Designing a minibinder against peptide-methionine (R)-S-oxide reductase

The starting design is an 89-residue helical minibinder lying across strands and loops of peptide-methionine (R)-S-oxide reductase from Plakobranchidae. All structures and outcomes here are computed, and none has been checked by experiment.

Target sequence: MGDMHSQEVNGLADTTQEARPGKITKTDAEWKQTLTPEQYSVCRRQGTERAFTGVLLDNKKKGVYICAACHTELFSSSAKFDSGSGWPSFYDVLKDKDVSKLPAVDIRQDISHGMRRTEVLCGKCGSHLGHVFNDGPNPTGLRYCINSVSLGFKEGGSSGGSTSGN

Starting binder: QPPSLPEQLANEIISSMPSKEISDEEIRRFIRSQLPEQNLSDADVERILAILKEMRRISRERRASGSKDSSGYFAAGRKLLDRIERILQ

Backbone model:
Amino acid sequence: MGDMHSQEVNGLADTTQEARPGKITKTDAEWKQTLTPEQYSVCRRQGTERAFTGVLLDNKKKGVYICAACHTELFSSSAKFDSGSGWPSFYDVLKDKDVSKLPAVDIRQDISHGMRRTEVLCGKCGSHLGHVFNDGPNPTGLRYCINSVSLGFKEGGSSGGSTSGN
Amino acid sequence: QPPSLPEQLANEIISSMPSKEISDEEIRRFIRSQLPEQNLSDADVERILAILKEMRRISRERRASGSKDSSGYFAAGRKLLDRIERILQ
Repeated sequence: MGDMHSQEVNGLADTTQEARPGKITKTDAEWKQTLTPEQYSVCRRQGTERAFTGVLLDNKKKGVYICAACHTELFSSSAKFDSGSGWPSFYDVLKDKDVSKLPAVDIRQDISHGMRRTEVLCGKCGSHLGHVFNDGPNPTGLRYCINSVSLGFKEGGSSGGSTSGN
Repeated sequence: QPPSLPEQLANEIISSMPSKEISDEEIRRFIRSQLPEQNLSDADVERILAILKEMRRISRERRASGSKDSSGYFAAGRKLLDRIERILQ
């Protein structure tokens, strides 16, 4: 599952142009109507939530983290770890449900303020999620550092019954 | 509202900080590599170093002690972030 790939993170750093089925396109106005102001600021305007403020930072429940904007499943609780950074951190990403060889996220290079980072975006809707680094733990060596406000959470893979179907 | 440059840089340092145990010298190199345009004095680097180590200490102690109360941890983390921001003013 780490096949996407310290090589791609290091070398190319832009997967946003690759086709995948089920991409979601909405206007800016449509996103503003469905997202909270904070979600909109982070997901659509590339804002960063302030460290140590996110409600999912300390979440220890088993389940699945989804895109706050389009609800695509992005990260498993089993890949979550404490990085000490003030944001939720994951060492791996889920696969795209329609193209299982693709990760659920896209990446692209972010070179701003003299810093080089790799941006992580939702693969279906392009929402800004955070950044990925090559300093994570085994087995992948990756650290997806993700804004809590860009995520929702489905507890127990929705094992608590019909809450996601309600 | 977009964050100020000091706020953005402080978040970027904290988010980019390696998750693994690293030496003080490695942390000093990290600080300088992330802020090449910021003319940091040696004293500023040492202050930021101490803050980053304190953040990791708080996180490690919280995990080891098993506290479910996150409010103290978040407040401590935000105070440390504020201190980095002030150094970068």

Binder helix 1 rests against target Trp87, Arg117 and Phe133, and the following loop reaches target Asp135 and Arg143. Helices 3 and 4 meet target Phe52 and Asp58, while binder Asp82 and Glu85 form salt bridges with target Arg50. Each mutant is made from the incumbent, the best design so far, and compared with it. Replacements are always in the binder.

Mutant 1. Arg78 in helix 4 hydrogen-bonds to the backbone of target Phe52. What does Arg78 to Gln mean for binding? Prediction: enhanced binding, making this the incumbent. Glutamine keeps the bond and also packs on target Thr53, suggesting that a shorter, neutral side chain fits this loop well.

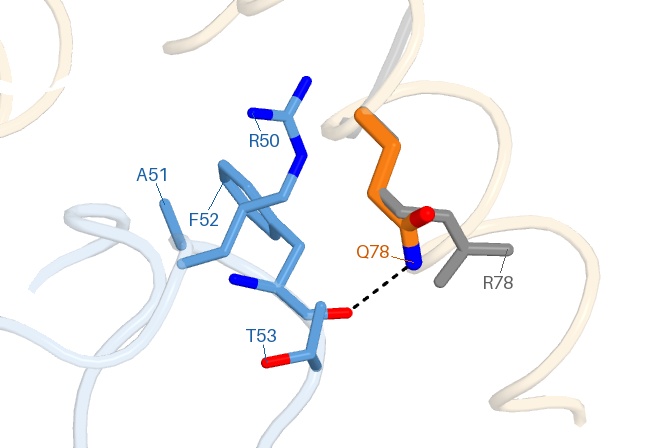
Arg78 to Gln near target Phe52 and Thr53, with the old side chain gray, the new one orange and target residues blue. The close-ups each come from a single predicted structure, whose polar contacts are dashed; the discussion ignores those that don't recur across predictions.

Mutant 2. In helix 1, Leu5 touches target His113, Asn11 touches Thr48, Trp87 and the Ala51 backbone, and Ile14 touches Ser85 and Trp87. Phe74 in helix 4 packs on target Phe52, Leu57 and Asp58. How does affinity change with Leu5 to Met, Asn11 to Ala, Ile14 to Val and Phe74 to Ser? Prediction: it falls sharply. Met5 has no steady partner, Ala11 and Val14 keep only Trp87, and Ser74 scarcely reaches the target. Lost packing is the likely cause, though no single replacement can be blamed.

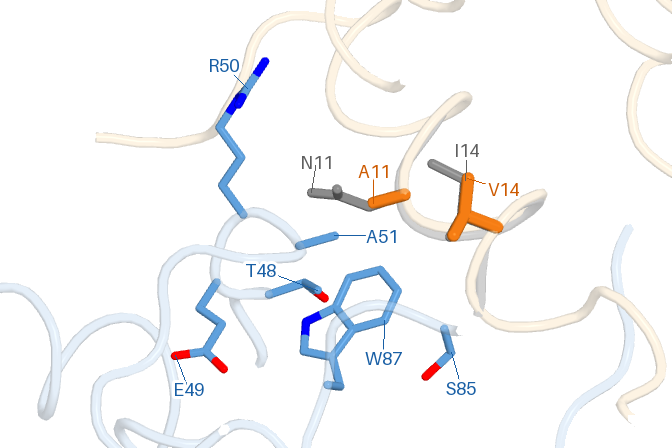
Asn11 to Ala and Ile14 to Val near target Thr48, Ala51, Ser85 and Trp87.

Mutant 3. Ser16 in helix 1 touches target Phe133, Ser59 in helix 3 grazes Gly84, and Leu81 and Glu85 in helix 4 engage Arg50. Are Ser16 to Asn, Ser59 to Leu, Leu81 to Gln and Glu85 to His a gain or a loss? Prediction: a loss. Asn16 hydrogen-bonds to target Arg117, Leu59 packs on Gly84 and Gln81 hydrogen-bonds to Arg50, but His85 finds no steady partner. Losing its salt bridge may outweigh the additions.

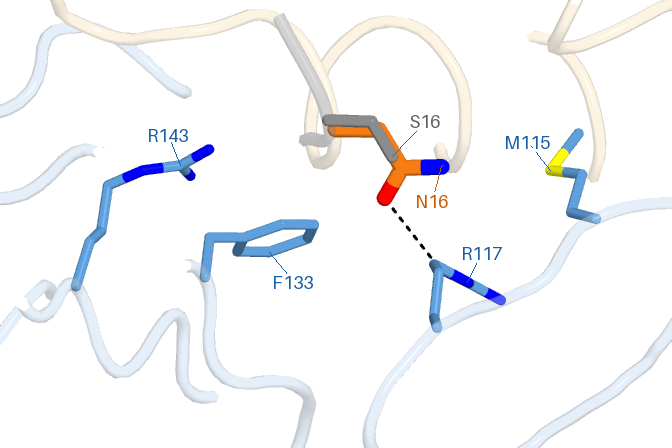
Ser16 to Asn near target Arg117 and Phe133.

Mutant 4. Gly77 in helix 4 lies just within reach of target Phe52. How does Gly77 to Phe stack up against the incumbent? Prediction: far behind it. No reliable binding arrangement emerges, probably because a bulky ring cannot fit where the helix passes so close to the target.

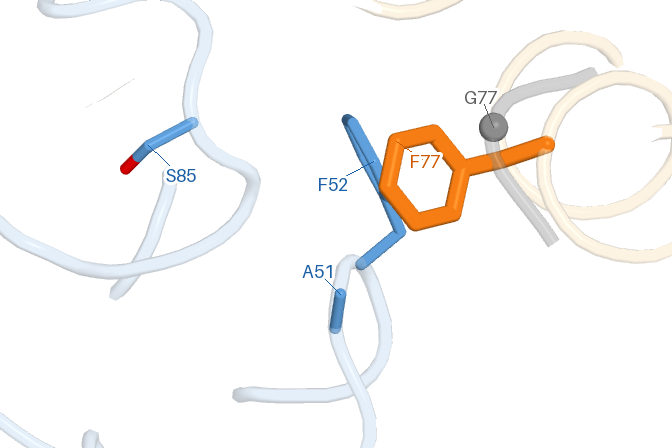
Gly77 to Phe laid onto the earlier design's pose, near target Ala51, Phe52 and Ser85.

Mutant 5. Asn11 contacts target Thr48, Ala51 and Trp87, and Ser15 contacts Trp87, Arg117 and Arg143. In helix 3, Met55 packs on target Phe52 and Arg62 brushes Asp58. Should one worry about Asn11 to Tyr, Ser15 to Leu, Met55 to Ser and Arg62 to Glu? Prediction: yes, binding worsens greatly. The binder cannot be placed with confidence. Crowding around target Trp87 or repulsion between Glu62 and target Asp58 could contribute.

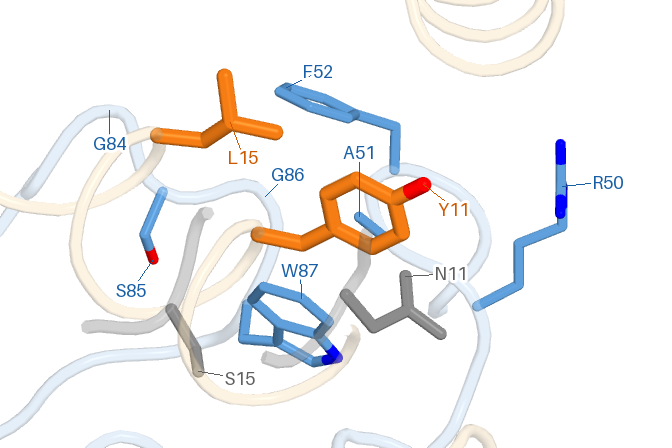
Ser15 to Leu and Asn11 to Tyr laid onto the earlier design's pose, near target Ala51 and Trp87.

Mutant 6. Phe74 covers target Phe52, Leu57 and Asp58. What does Phe74 to Arg mean for binding? Prediction: greatly reduced binding. Arginine makes only a hydrogen bond to the Phe52 backbone, and binder Ser70 and Gln78 lose their hydrogen bonds. In this pose, it apparently offers too little in exchange for the ring's packing.

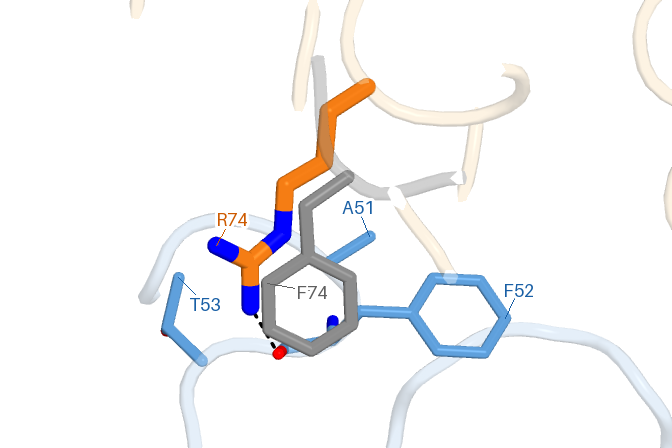
Phe74 to Arg near target Ala51, Phe52 and Thr53, with the old binder laid onto the new pose.

Mutant 7. Glu12 in helix 1 packs on target Met115 and salt-bridges to Arg117, loop residue Ser67 has no steady partner, and Phe74 still covers Phe52, Leu57 and Asp58. How does affinity change with Glu12 to Asp, Ser67 to Gly and Phe74 to Arg? Prediction: it rises, and all three are carried forward. Asp12 keeps the old contacts and Gly67 adds none. Arg74 now hydrogen-bonds to the backbone of target Phe52 and Gly54, packs on Leu57 and salt-bridges to Asp58, which also pairs with binder Arg62. Since arginine alone fared badly, one or both companions seem to help it settle, perhaps through glycine's flexibility.

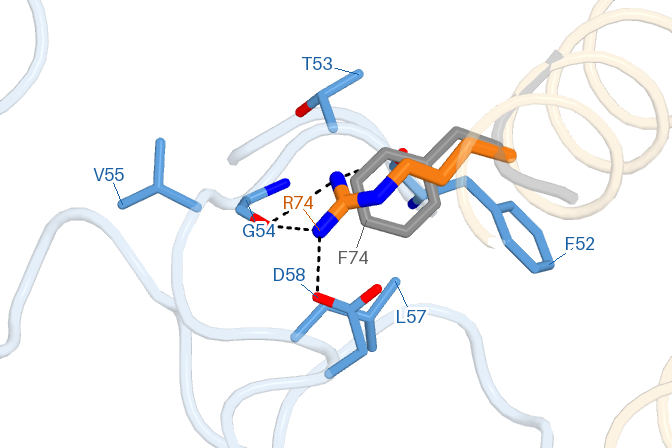
Phe74 to Arg near target Phe52, Gly54, Leu57 and Asp58.

Mutant 8. Asn11 packs on target Thr48 and Trp87 and hydrogen-bonds to the Ala51 backbone. Is Asn11 to Asp a gain or a loss? Prediction: a large loss. Aspartate pairs with target Arg143 and the binder shifts, giving up contacts with His113 and the salt bridge from binder Asp82 to target Arg50. The new charge may pull helix 1 out of place.

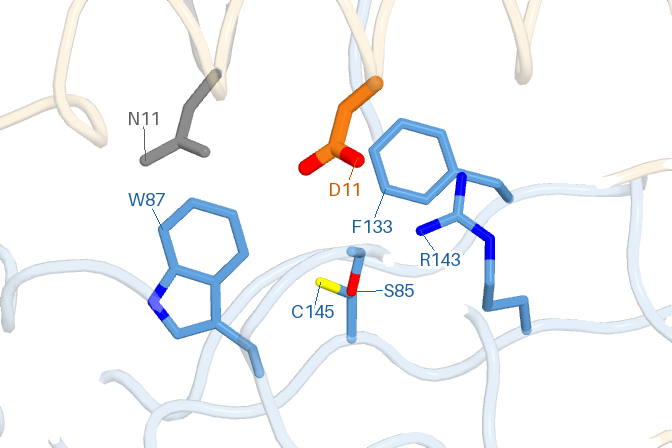
Asn11 to Asp near target Trp87 and Arg143, with the old binder laid onto the new pose.

Mutant 9. Asn11 again starts against target Thr48, Ala51 and Trp87. How does Asn11 to Ser stack up against the incumbent? Prediction: roughly level, so the incumbent stays. Serine keeps only Trp87, while binder Gln8 picks up target His113. The Ala51 hydrogen bond appears dispensable, which points to charge as aspartate's problem.

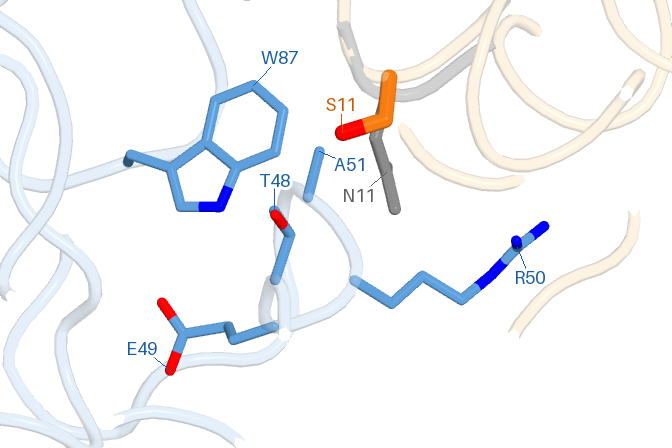
Asn11 to Ser near target Thr48, Ala51 and Trp87.

Mutant 10. Leu9 in helix 1 packs on target His113, Ser59 hydrogen-bonds to the Gly84 backbone, and Arg62 salt-bridges to Asp58. Are Leu9 to Phe, Ser59 to Asp and Arg62 to Tyr cause for concern? Prediction: yes, binding is much weaker. No dependable pose is found. Trading a positive charge for a negative one near target Asp58 may hurt, as may the two added rings.

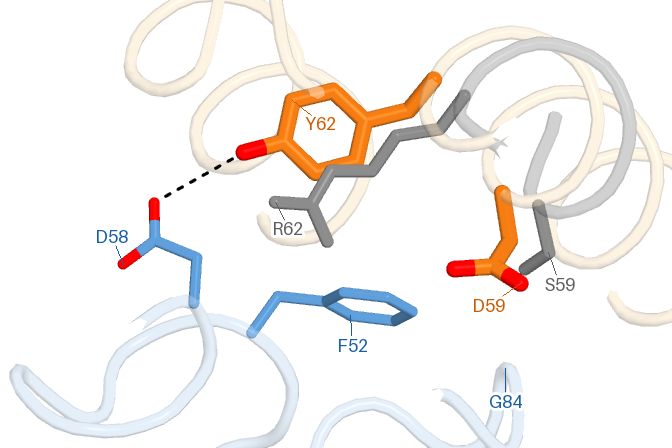
Ser59 to Asp and Arg62 to Tyr near target Phe52, Asp58 and Gly84.

Mutant 11. Asp12 engages target Met115 and Arg117, while Met55, Ser59 and Arg63 in helix 3 touch target Phe52, Gly84 and Asp82, respectively. What do Asp12 to Asn, Met55 to Tyr, Ser59 to Pro and Arg63 to Lys mean for binding? Prediction: greatly reduced binding. Tyr55 hydrogen-bonds to the target's Gly84 backbone, but Asn12 and Pro59 have no steady partners and Lys63 hardly makes contact. The missing salt bridge and a helix-distorting proline are both plausible causes.

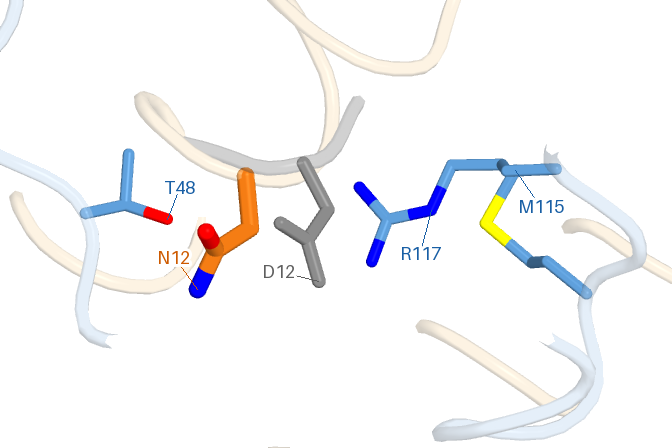
Asp12 to Asn near target Thr48, Met115 and Arg117.

Mutant 12. Pro18, in the loop after helix 1, skims target Asp135. How does affinity change with Pro18 to Ala? Prediction: it falls. Alanine grazes target Gly84 and Ser85 instead, and binder Ser19 trades a hydrogen bond to the Asp135 backbone for contacts with Ser83 and Arg143. Proline's rigidity probably holds this loop in position.

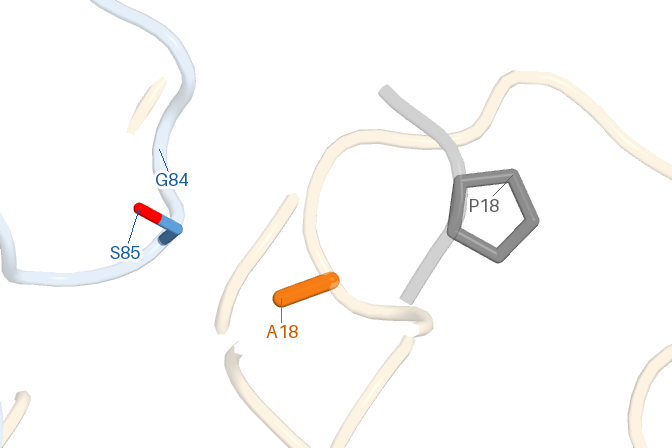
Pro18 to Ala near target Gly84 and Ser85, with the old binder laid onto the new pose.

Mutant 13. Ser16 packs on target Phe133. Is Ser16 to Gly a gain or a loss? Prediction: neither, and serine stays. Glycine makes only glancing contacts, while binder Pro18 settles against target Asp135. The serine side chain seems to contribute little.

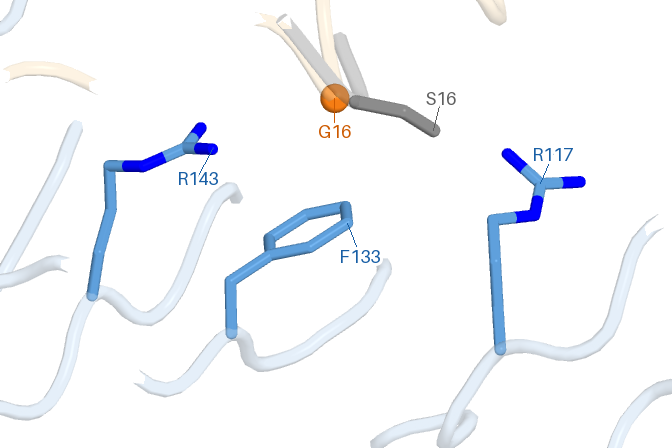
Ser16 to Gly near target Arg117, Phe133 and Arg143.

Mutant 14. Arg74 engages target Phe52, Gly54, Leu57 and Asp58. How does Arg74 to Leu stack up against the incumbent? Prediction: behind it. Leucine packs only on Phe52, and binder Leu5 and Leu9 lose target His113. It likely provides neither arginine's polar bonds nor phenylalanine's broad coverage.

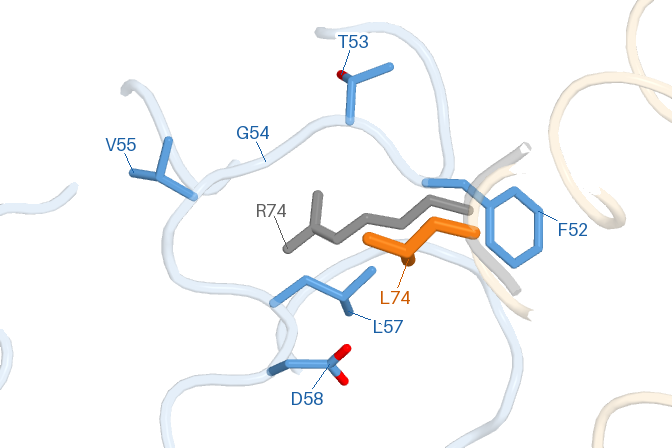
Arg74 to Leu near target Phe52, Gly54, Leu57 and Asp58.

Mutant 15. Asn11, Ile14 and Ser15 all pack on target Trp87, with Asn11 also reaching Thr48 and Ala51 and the Ser15 backbone bonding to Arg143. Arg62 salt-bridges to target Asp58. Should one worry about Asn11 to Met, Ile14 to Leu, Ser15 to Glu and Arg62 to His? Prediction: no, binding improves, and all four are kept. Met11 packs on target Arg50 and Trp87, and Leu14 stays on Trp87. Glu15 retains serine's contacts and adds a salt bridge to target Arg117, a hydrogen bond to His131 and packing on His131 and Phe133. These additions plausibly outweigh His62's lost salt bridge, though no replacement is tested alone.

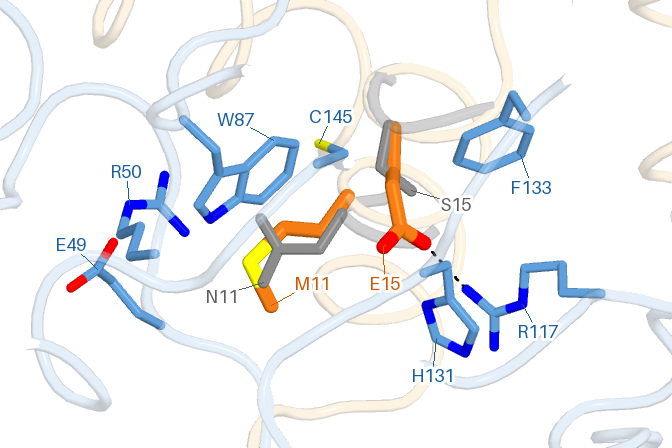
Ser15 to Glu and Asn11 to Met near target Arg50, Trp87, Arg117, His131 and Phe133.

This mutant is the best overall, with a confidently modelled interface and far better predicted binding than the start. It carries Met11, Asp12, Leu14, Glu15, His62, Gly67, Arg74 and Gln78.

Final binder: QPPSLPEQLAMDILESMPSKEISDEEIRRFIRSQLPEQNLSDADVERILAILKEMRRISREHRASGGKDSSGYRAAGQKLLDRIERILQ

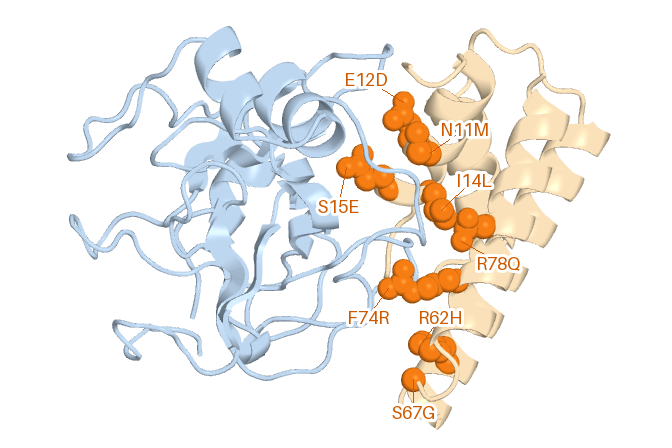
The whole final complex, with the target pale blue, the binder pale orange and side chains that differ from the start as orange spheres.

For this target, the predictions favor nonpolar side chains at binder positions 11 and 14 against target Trp87, although small polar ones also serve at 11. They favor acids at 12 and 15 facing target Arg117, and at 82 and 85 facing Arg50, with proline at 18 to steady the loop beside Asp135. Position 74 does best covering the target's Phe52 to Asp58 loop, with phenylalanine or, given suitable companion replacements, arginine. Glutamine is preferred to arginine at 78, though its contacts do not persist in the final model.

The predictions disfavor aspartate at 11, alanine at 18, leucine at 74 and a bulky ring in place of Gly77. Less certainly, since the evidence comes from combined replacements, they discourage removing the acids at 12 and 85, shrinking 74 to serine, or putting acids or proline in helix 3 near target Asp58 and Gly84.